The target is the CI repressor from Enterobacteriaceae.

Target sequence: MAGLQHTQTPPKYQYRFTALDRADSQAKPCKIIVEATSEHEARKVLAAHYILSLAAVLPIQEVRHA

Starting nanobody binder, numbered sequentially along the chain: EVQLVESGGGLVQPGGSLRLSCAASGFTDGIIFMSWVRQAPGKGLEWVATIRLRSGTTDYVDSVKGRFTISRDNAKKSLYLQMNSLRAEDTAVYYCAALFRDIDDPDWRRYYRGQGTLVTVSS

Every structure and effect described here is computed rather than measured.

## Mutant 1: positions 108 and 110

The starting binder serves as the template, and two CDR3 residues change: Trp108 to Leu and Arg110 to Glu. The predicted effect on binding is neutral. Leucine keeps the tryptophan's contacts with target Lys31 and Ile33 but loses Arg16 and Ile32, while Glu110 only grazes Ile33, where arginine lay against it. A new salt bridge from binder Asp105 to target Lys31 may compensate. Neither mutation is kept.

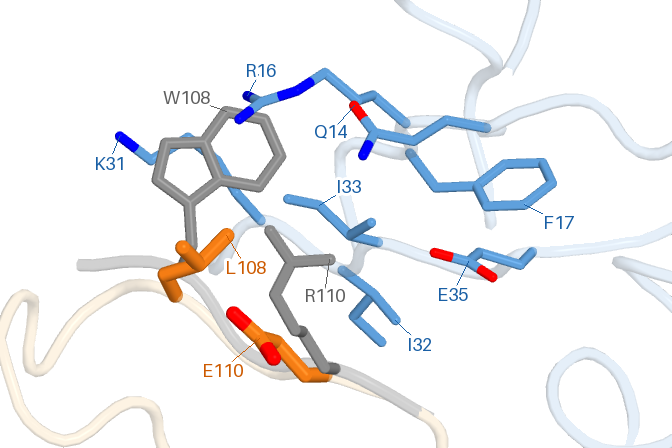
Trp108 to Leu and Arg110 to Glu, with old side chains in gray, new ones in orange, and target residues including Arg16, Lys31 and Ile33 in blue. The close-ups each come from a single predicted structure, whose polar contacts are dashed; the text goes by what most predictions agree on, which may be fewer bonds.

## Mutant 2: positions 109 and 110

With Arg109 to Glu and Arg110 to Leu, predicted affinity is lower than the template's. Arg109 rests against target Cys30 and Ile32, and its backbone hydrogen-bonds to Lys31 and Ile33 in the same target strand. The mutant cannot be placed reliably, so disturbance of this pairing is only a possible explanation.

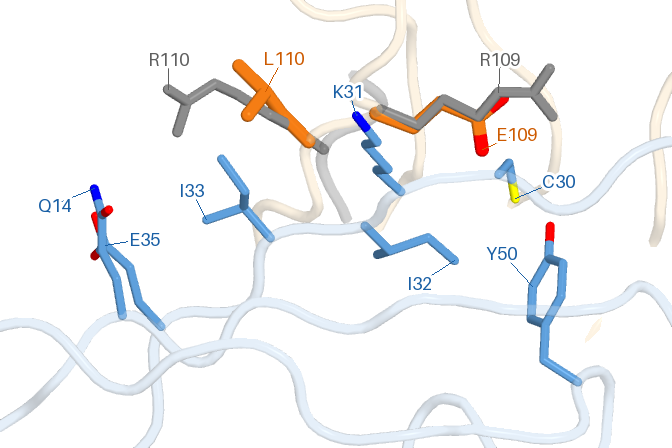
Arg109 to Glu and Arg110 to Leu beside target Cys30 through Ile33.

## Mutant 3: position 111

Under Tyr111 to Asp, interaction with the target is expected to be disfavoured. This CDR3 tyrosine makes a backbone hydrogen bond to target Ile33 and covers Val34, Val45 and Leu46. No dependable arrangement emerges for the mutant, plausibly because a small charged group is costly to bury against three hydrophobic residues.

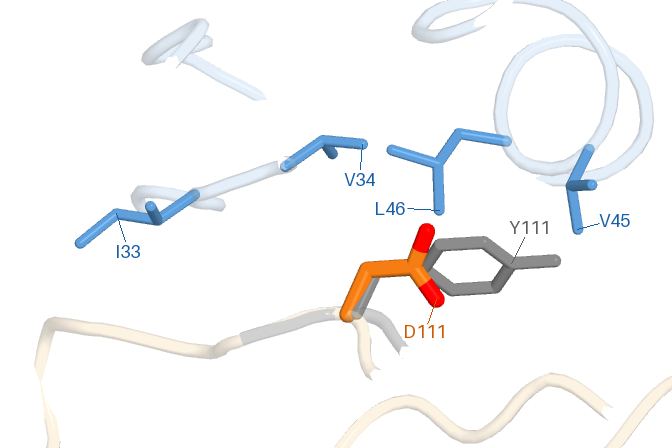
Tyr111 to Asp with target Ile33, Val34, Val45 and Leu46.

## Mutant 4: position 53

The Leu53 to Ile mutant shows unchanged predicted binding. Neither side chain at this CDR2 position makes a lasting contact with the target, which probably explains the tolerance. The template stays the same.

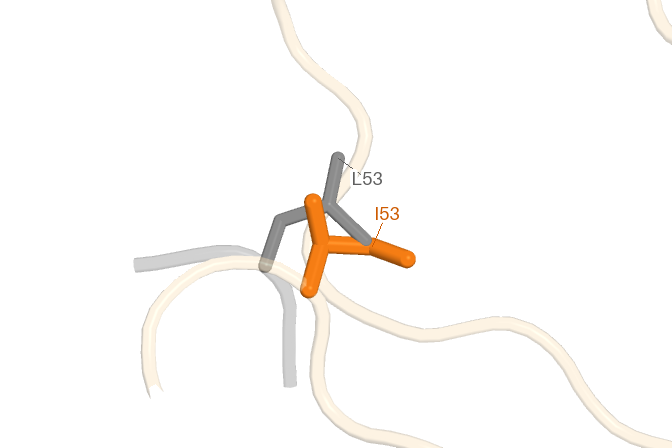
Leu53 to Ile, with no target residue near enough to show.

## Mutant 5: positions 33 and 111

Carrying Phe33 to Trp and Tyr111 to Met, the modelled complex appears as stable as the template's. In CDR1, Phe33 touches target His49 and Tyr50; tryptophan instead meets Val45, Leu46 and Tyr50, hydrogen-bonding to the last. Met111 preserves the tyrosine's contacts, suggesting that this position needs no aromatic ring. Neither mutation is adopted.

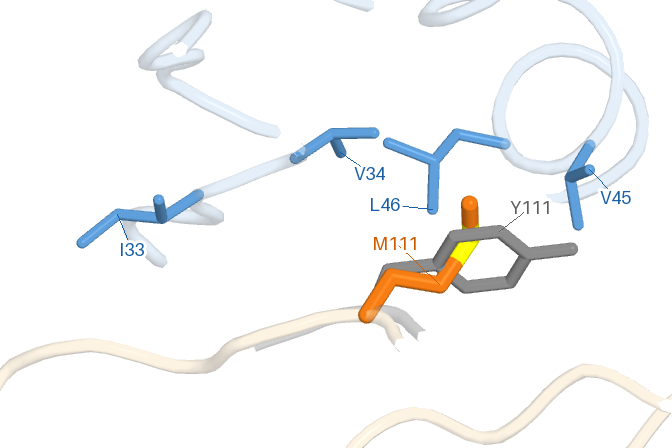
Tyr111 to Met with target Ile33, Val34, Val45 and Leu46.

## Mutant 6: position 50

When it comes to Thr50 to Asp, predicted binding stays where it was. Both versions of this CDR2 residue touch target His49 and hydrogen-bond to it, so one oxygen-bearing side chain seems able to replace the other. Threonine remains.

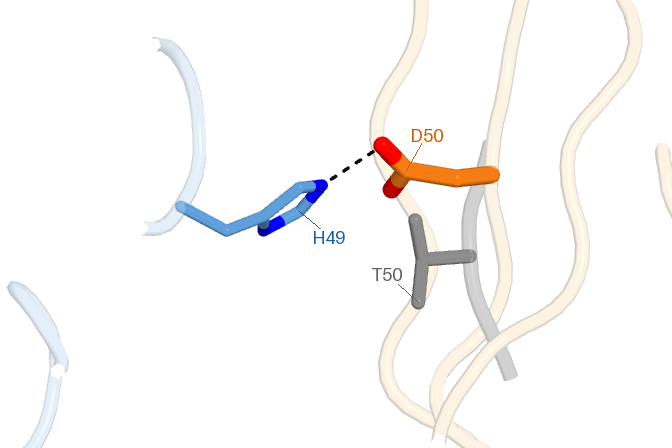
Thr50 to Asp beside target His49.

## Mutant 7: positions 33 and 111

The predicted effect of Phe33 to Leu with Tyr111 to Arg is a reduction in binding. The mutant's placement is uncertain, and the two mutations cannot be separated. One likely cause is that arginine, like aspartate earlier, brings a charge to the target's hydrophobic Val34, Val45 and Leu46.

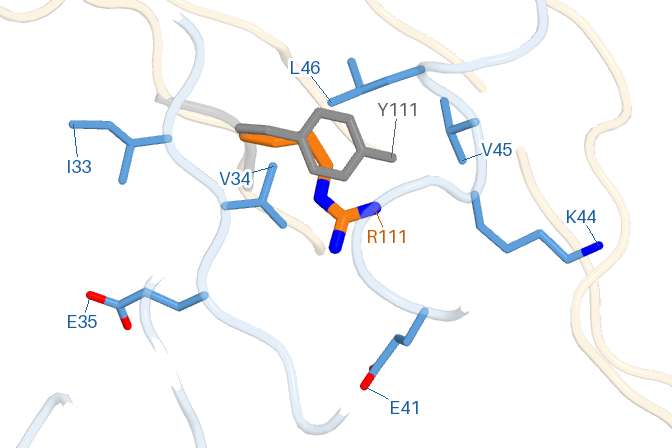
Tyr111 to Arg with target residues including Val34, Glu41, Val45 and Leu46.

## Mutant 8: positions 99 and 108

For Leu99 to Phe with Trp108 to Asp, computed affinity is lower than the template's. Leu99, in CDR3, fits against target Ile32 and Tyr50. Phenylalanine may crowd that site, and aspartate offers little of the tryptophan's nonpolar surface, but without a trustworthy model of the complex neither explanation is established.

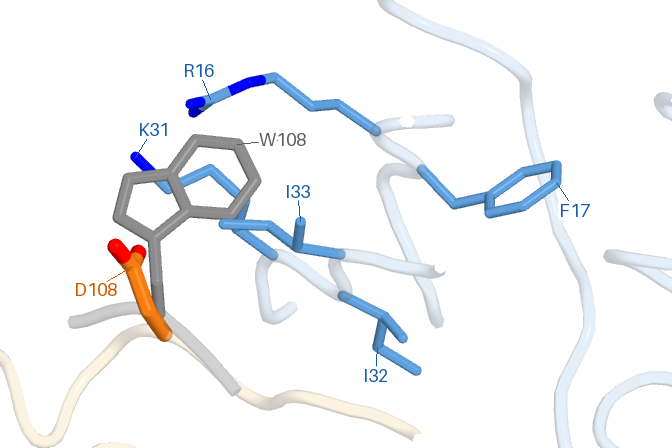
Trp108 to Asp near target Arg16, Lys31, Ile32 and Ile33.

## Mutant 9: positions 99 and 108

With Leu99 to Met and Trp108 to Tyr, the interaction is predicted to be disfavoured. Although both mutations are conservative, the binder again finds no well-defined position. Both original residues touch target Ile32, so packing there may be sensitive to shape as well as hydrophobicity.

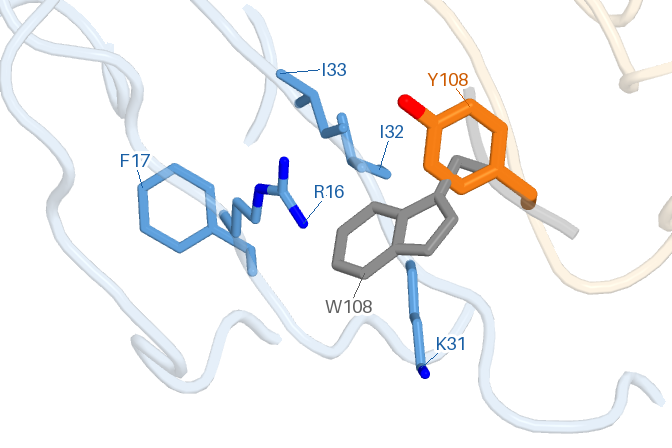
Trp108 to Tyr near target Arg16, Lys31, Ile32 and Ile33.

## Mutant 10: position 110

The Arg110 to Ser mutant shows no change in computed binding. Serine gives up most of the arginine's contact with target Ile33, which suggests that this contact contributes little. The template keeps arginine.

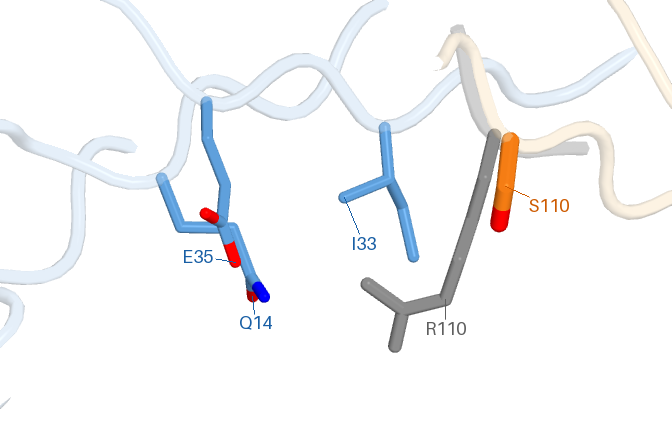
Arg110 to Ser with target Gln14, Ile33 and Glu35.

## Mutant 11: positions 52 and 99

Carrying Arg52 to Lys and Leu99 to Arg, the modelled complex appears less stable than the template's. Arg52, in CDR2, forms a salt bridge with target Asp21, which the shorter lysine might reach less easily. Arg99 would put a charge where leucine meets target Ile32 and Tyr50. Either could matter, and the mutant's contacts cannot be assigned with confidence.

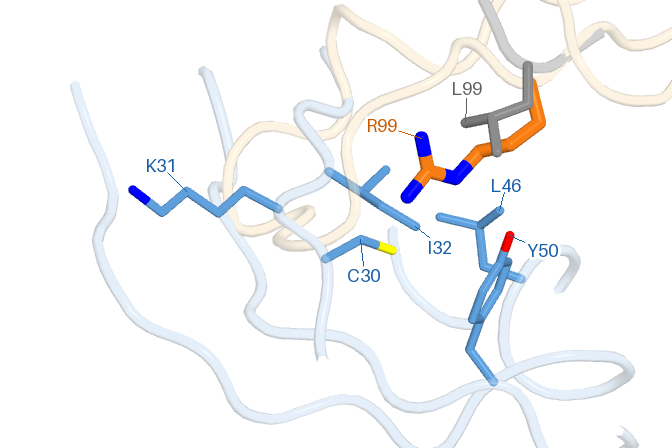
Leu99 to Arg, laid onto the template's pose, near target Ile32, Leu46 and Tyr50.

## Mutant 12: positions 33 and 50

With Phe33 to Glu and Thr50 to Glu, predicted binding holds level. Glu50 retains the hydrogen bond to target His49, whereas Glu33 leaves His49 and only brushes target Tyr50. Binder Val37 also loses target Val45, and binder Arg110 approaches the like charge of target Arg16. The contacts do not explain why this costs so little. The template is unchanged.

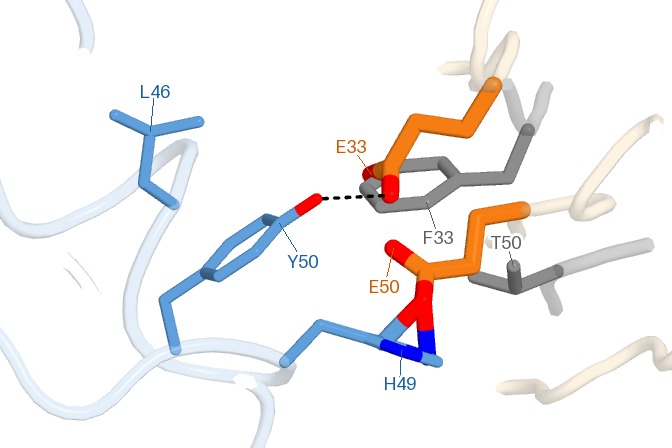
Phe33 to Glu and Thr50 to Glu with target Leu46, His49 and Tyr50.

## Mutant 13: positions 30 and 111

The predicted effect of Gly30 to Tyr with Tyr111 to Leu is an improvement in binding. Position 30, in CDR1, has no persistent target contact before or after. Leu111 keeps the backbone bond to target Ile33 and the contacts with Val34, Val45 and Leu46. Leucine may fit this patch better, or replacing glycine may stiffen CDR1, but the contacts do not settle the matter. Both mutations enter the template.

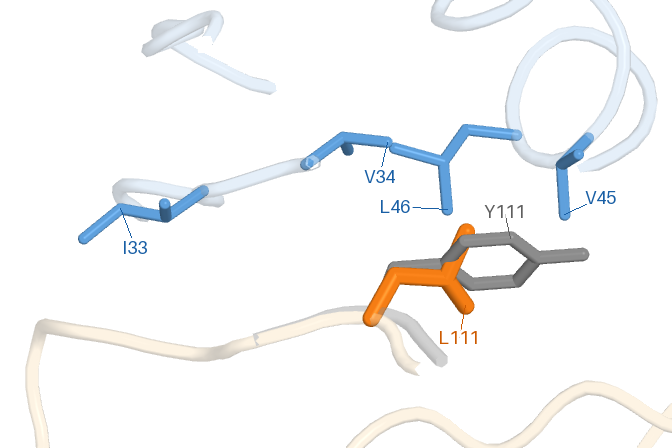
Tyr111 to Leu with target Ile33, Val34, Val45 and Leu46.

## Mutant 14: position 108

For Trp108 to Leu alone, predicted affinity is higher than the new template's. Leucine holds on to target Lys31 and Ile33 and drops Arg16. As no contact is added, an easier fit against the strand is only an inference. In mutant 1, Glu110 or the earlier background may have masked the benefit. Leu108 is carried forward.

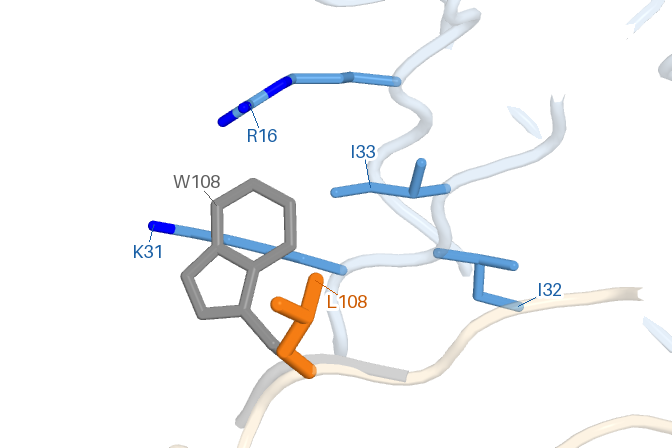
Trp108 to Leu with target Arg16, Lys31, Ile32 and Ile33.

## Mutant 15: positions 108 and 110

Under Leu108 to Ile and Arg110 to Ser, the interaction is expected to be disfavoured. Isoleucine keeps target Ile33 but loses Lys31, and serine scarcely reaches Ile33. Since Ser110 was neutral alone, suspicion falls on isoleucine, which branches closer to the backbone, although that test used an earlier template.

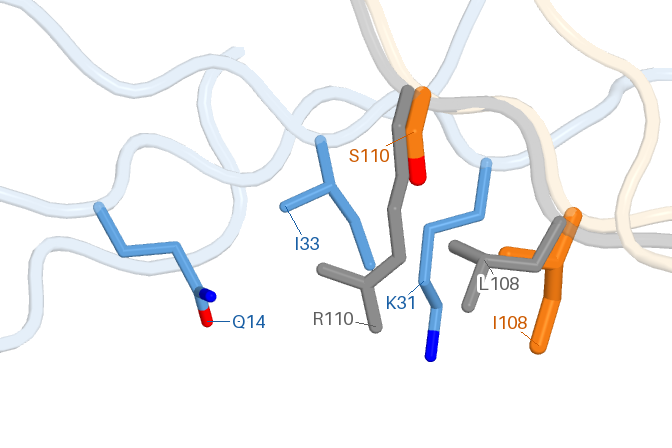
Leu108 to Ile and Arg110 to Ser with target Gln14, Lys31 and Ile33.

## Mutant 16: positions 33 and 100

The mutant combining Phe33 to Leu and Phe100 to Ala shows better predicted binding. Where Phe33 lay against target His49 and Tyr50, leucine only skims Leu46 and Tyr50. Position 100, in CDR3, has no consistent target contact in either form. Binder Leu99 gains target Leu46, while binder Leu45 loses target Glu41. The smaller side chains may let CDR3 settle differently, though neither can be credited alone. Both join the template.

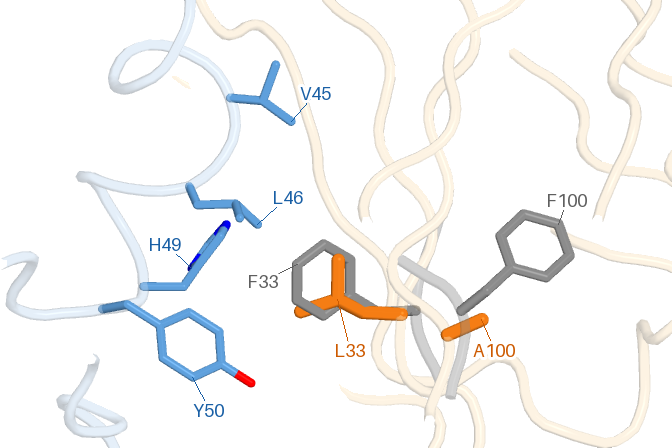
Phe33 to Leu and Phe100 to Ala with target Val45, Leu46, His49 and Tyr50.

## Mutant 17: position 110

Carrying Arg110 to Ile, the modelled complex appears as stable as the template's. Isoleucine touches target Ile33 more lightly than arginine does, again suggesting that this side chain matters little. Arginine stays.

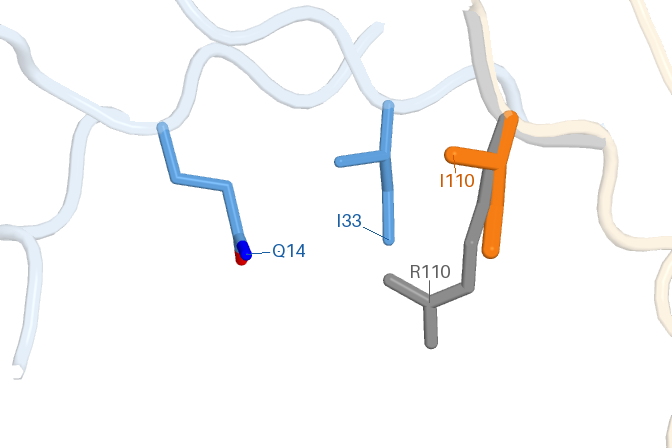
Arg110 to Ile with target Gln14 and Ile33.

## Mutant 18: position 33

When it comes to Leu33 to Tyr, predicted binding gets worse. The ring restores contact with target His49 and Tyr50, and binder Leu45 regains target Glu41. However, binder Arg52 loses its salt bridge to target Asp21, and binder Leu99 parts from target Leu46. These losses seem to outweigh the gains, and leucine is retained.

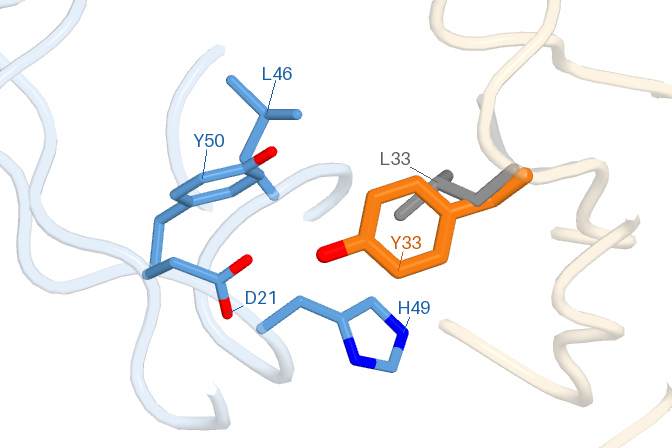
Leu33 to Tyr with target Asp21, Leu46, His49 and Tyr50.

## The resulting design

The best design is mutant 16, predicted to bind far better than the starting nanobody. It carries Gly30 to Tyr, Phe33 to Leu, Phe100 to Ala, Trp108 to Leu and Tyr111 to Leu.

Final sequence: EVQLVESGGGLVQPGGSLRLSCAASGFTDYIILMSWVRQAPGKGLEWVATIRLRSGTTDYVDSVKGRFTISRDNAKKSLYLQMNSLRAEDTAVYYCAALARDIDDPDLRRLYRGQGTLVTVSS

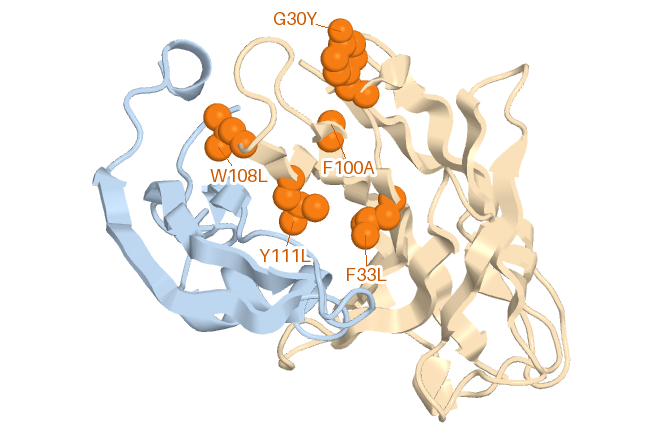
The whole final complex, with the target in pale blue, the binder in pale orange and the side chains that differ from the start as orange spheres.

## What the target wants

The predictions favour a CDR3 that pairs with the target's strand, through backbone hydrogen bonds from binder Asp107, Arg109 and Leu111 to target Lys31 and Ile33. Around this pairing they favour medium-sized hydrophobic side chains: Leu99 against target Ile32, Leu46 and Tyr50, Leu108 against Lys31 and Ile33, and Leu111 against Val34, Val45 and Leu46. In the binder's framework, Val37 meets target Val45, Leu45 meets Lys44, and Trp47 meets Ala48 and His49.

Polar contacts complete the modelled interface. Binder position 50 hydrogen-bonds to target His49 as threonine, aspartate or glutamate, and binder Arg52, Asp105 and Arg113 form salt bridges with target Asp21, Lys31 and Glu41, respectively.

The predictions argue against a charge at binder position 111 and, in the final background, against tyrosine in place of Leu33. Replacing Leu99 or Arg109, or putting isoleucine at 108, also looks risky, although each was tested only alongside another mutation. Binder positions 53 and 110 accept the single mutations tried, with no predicted gain.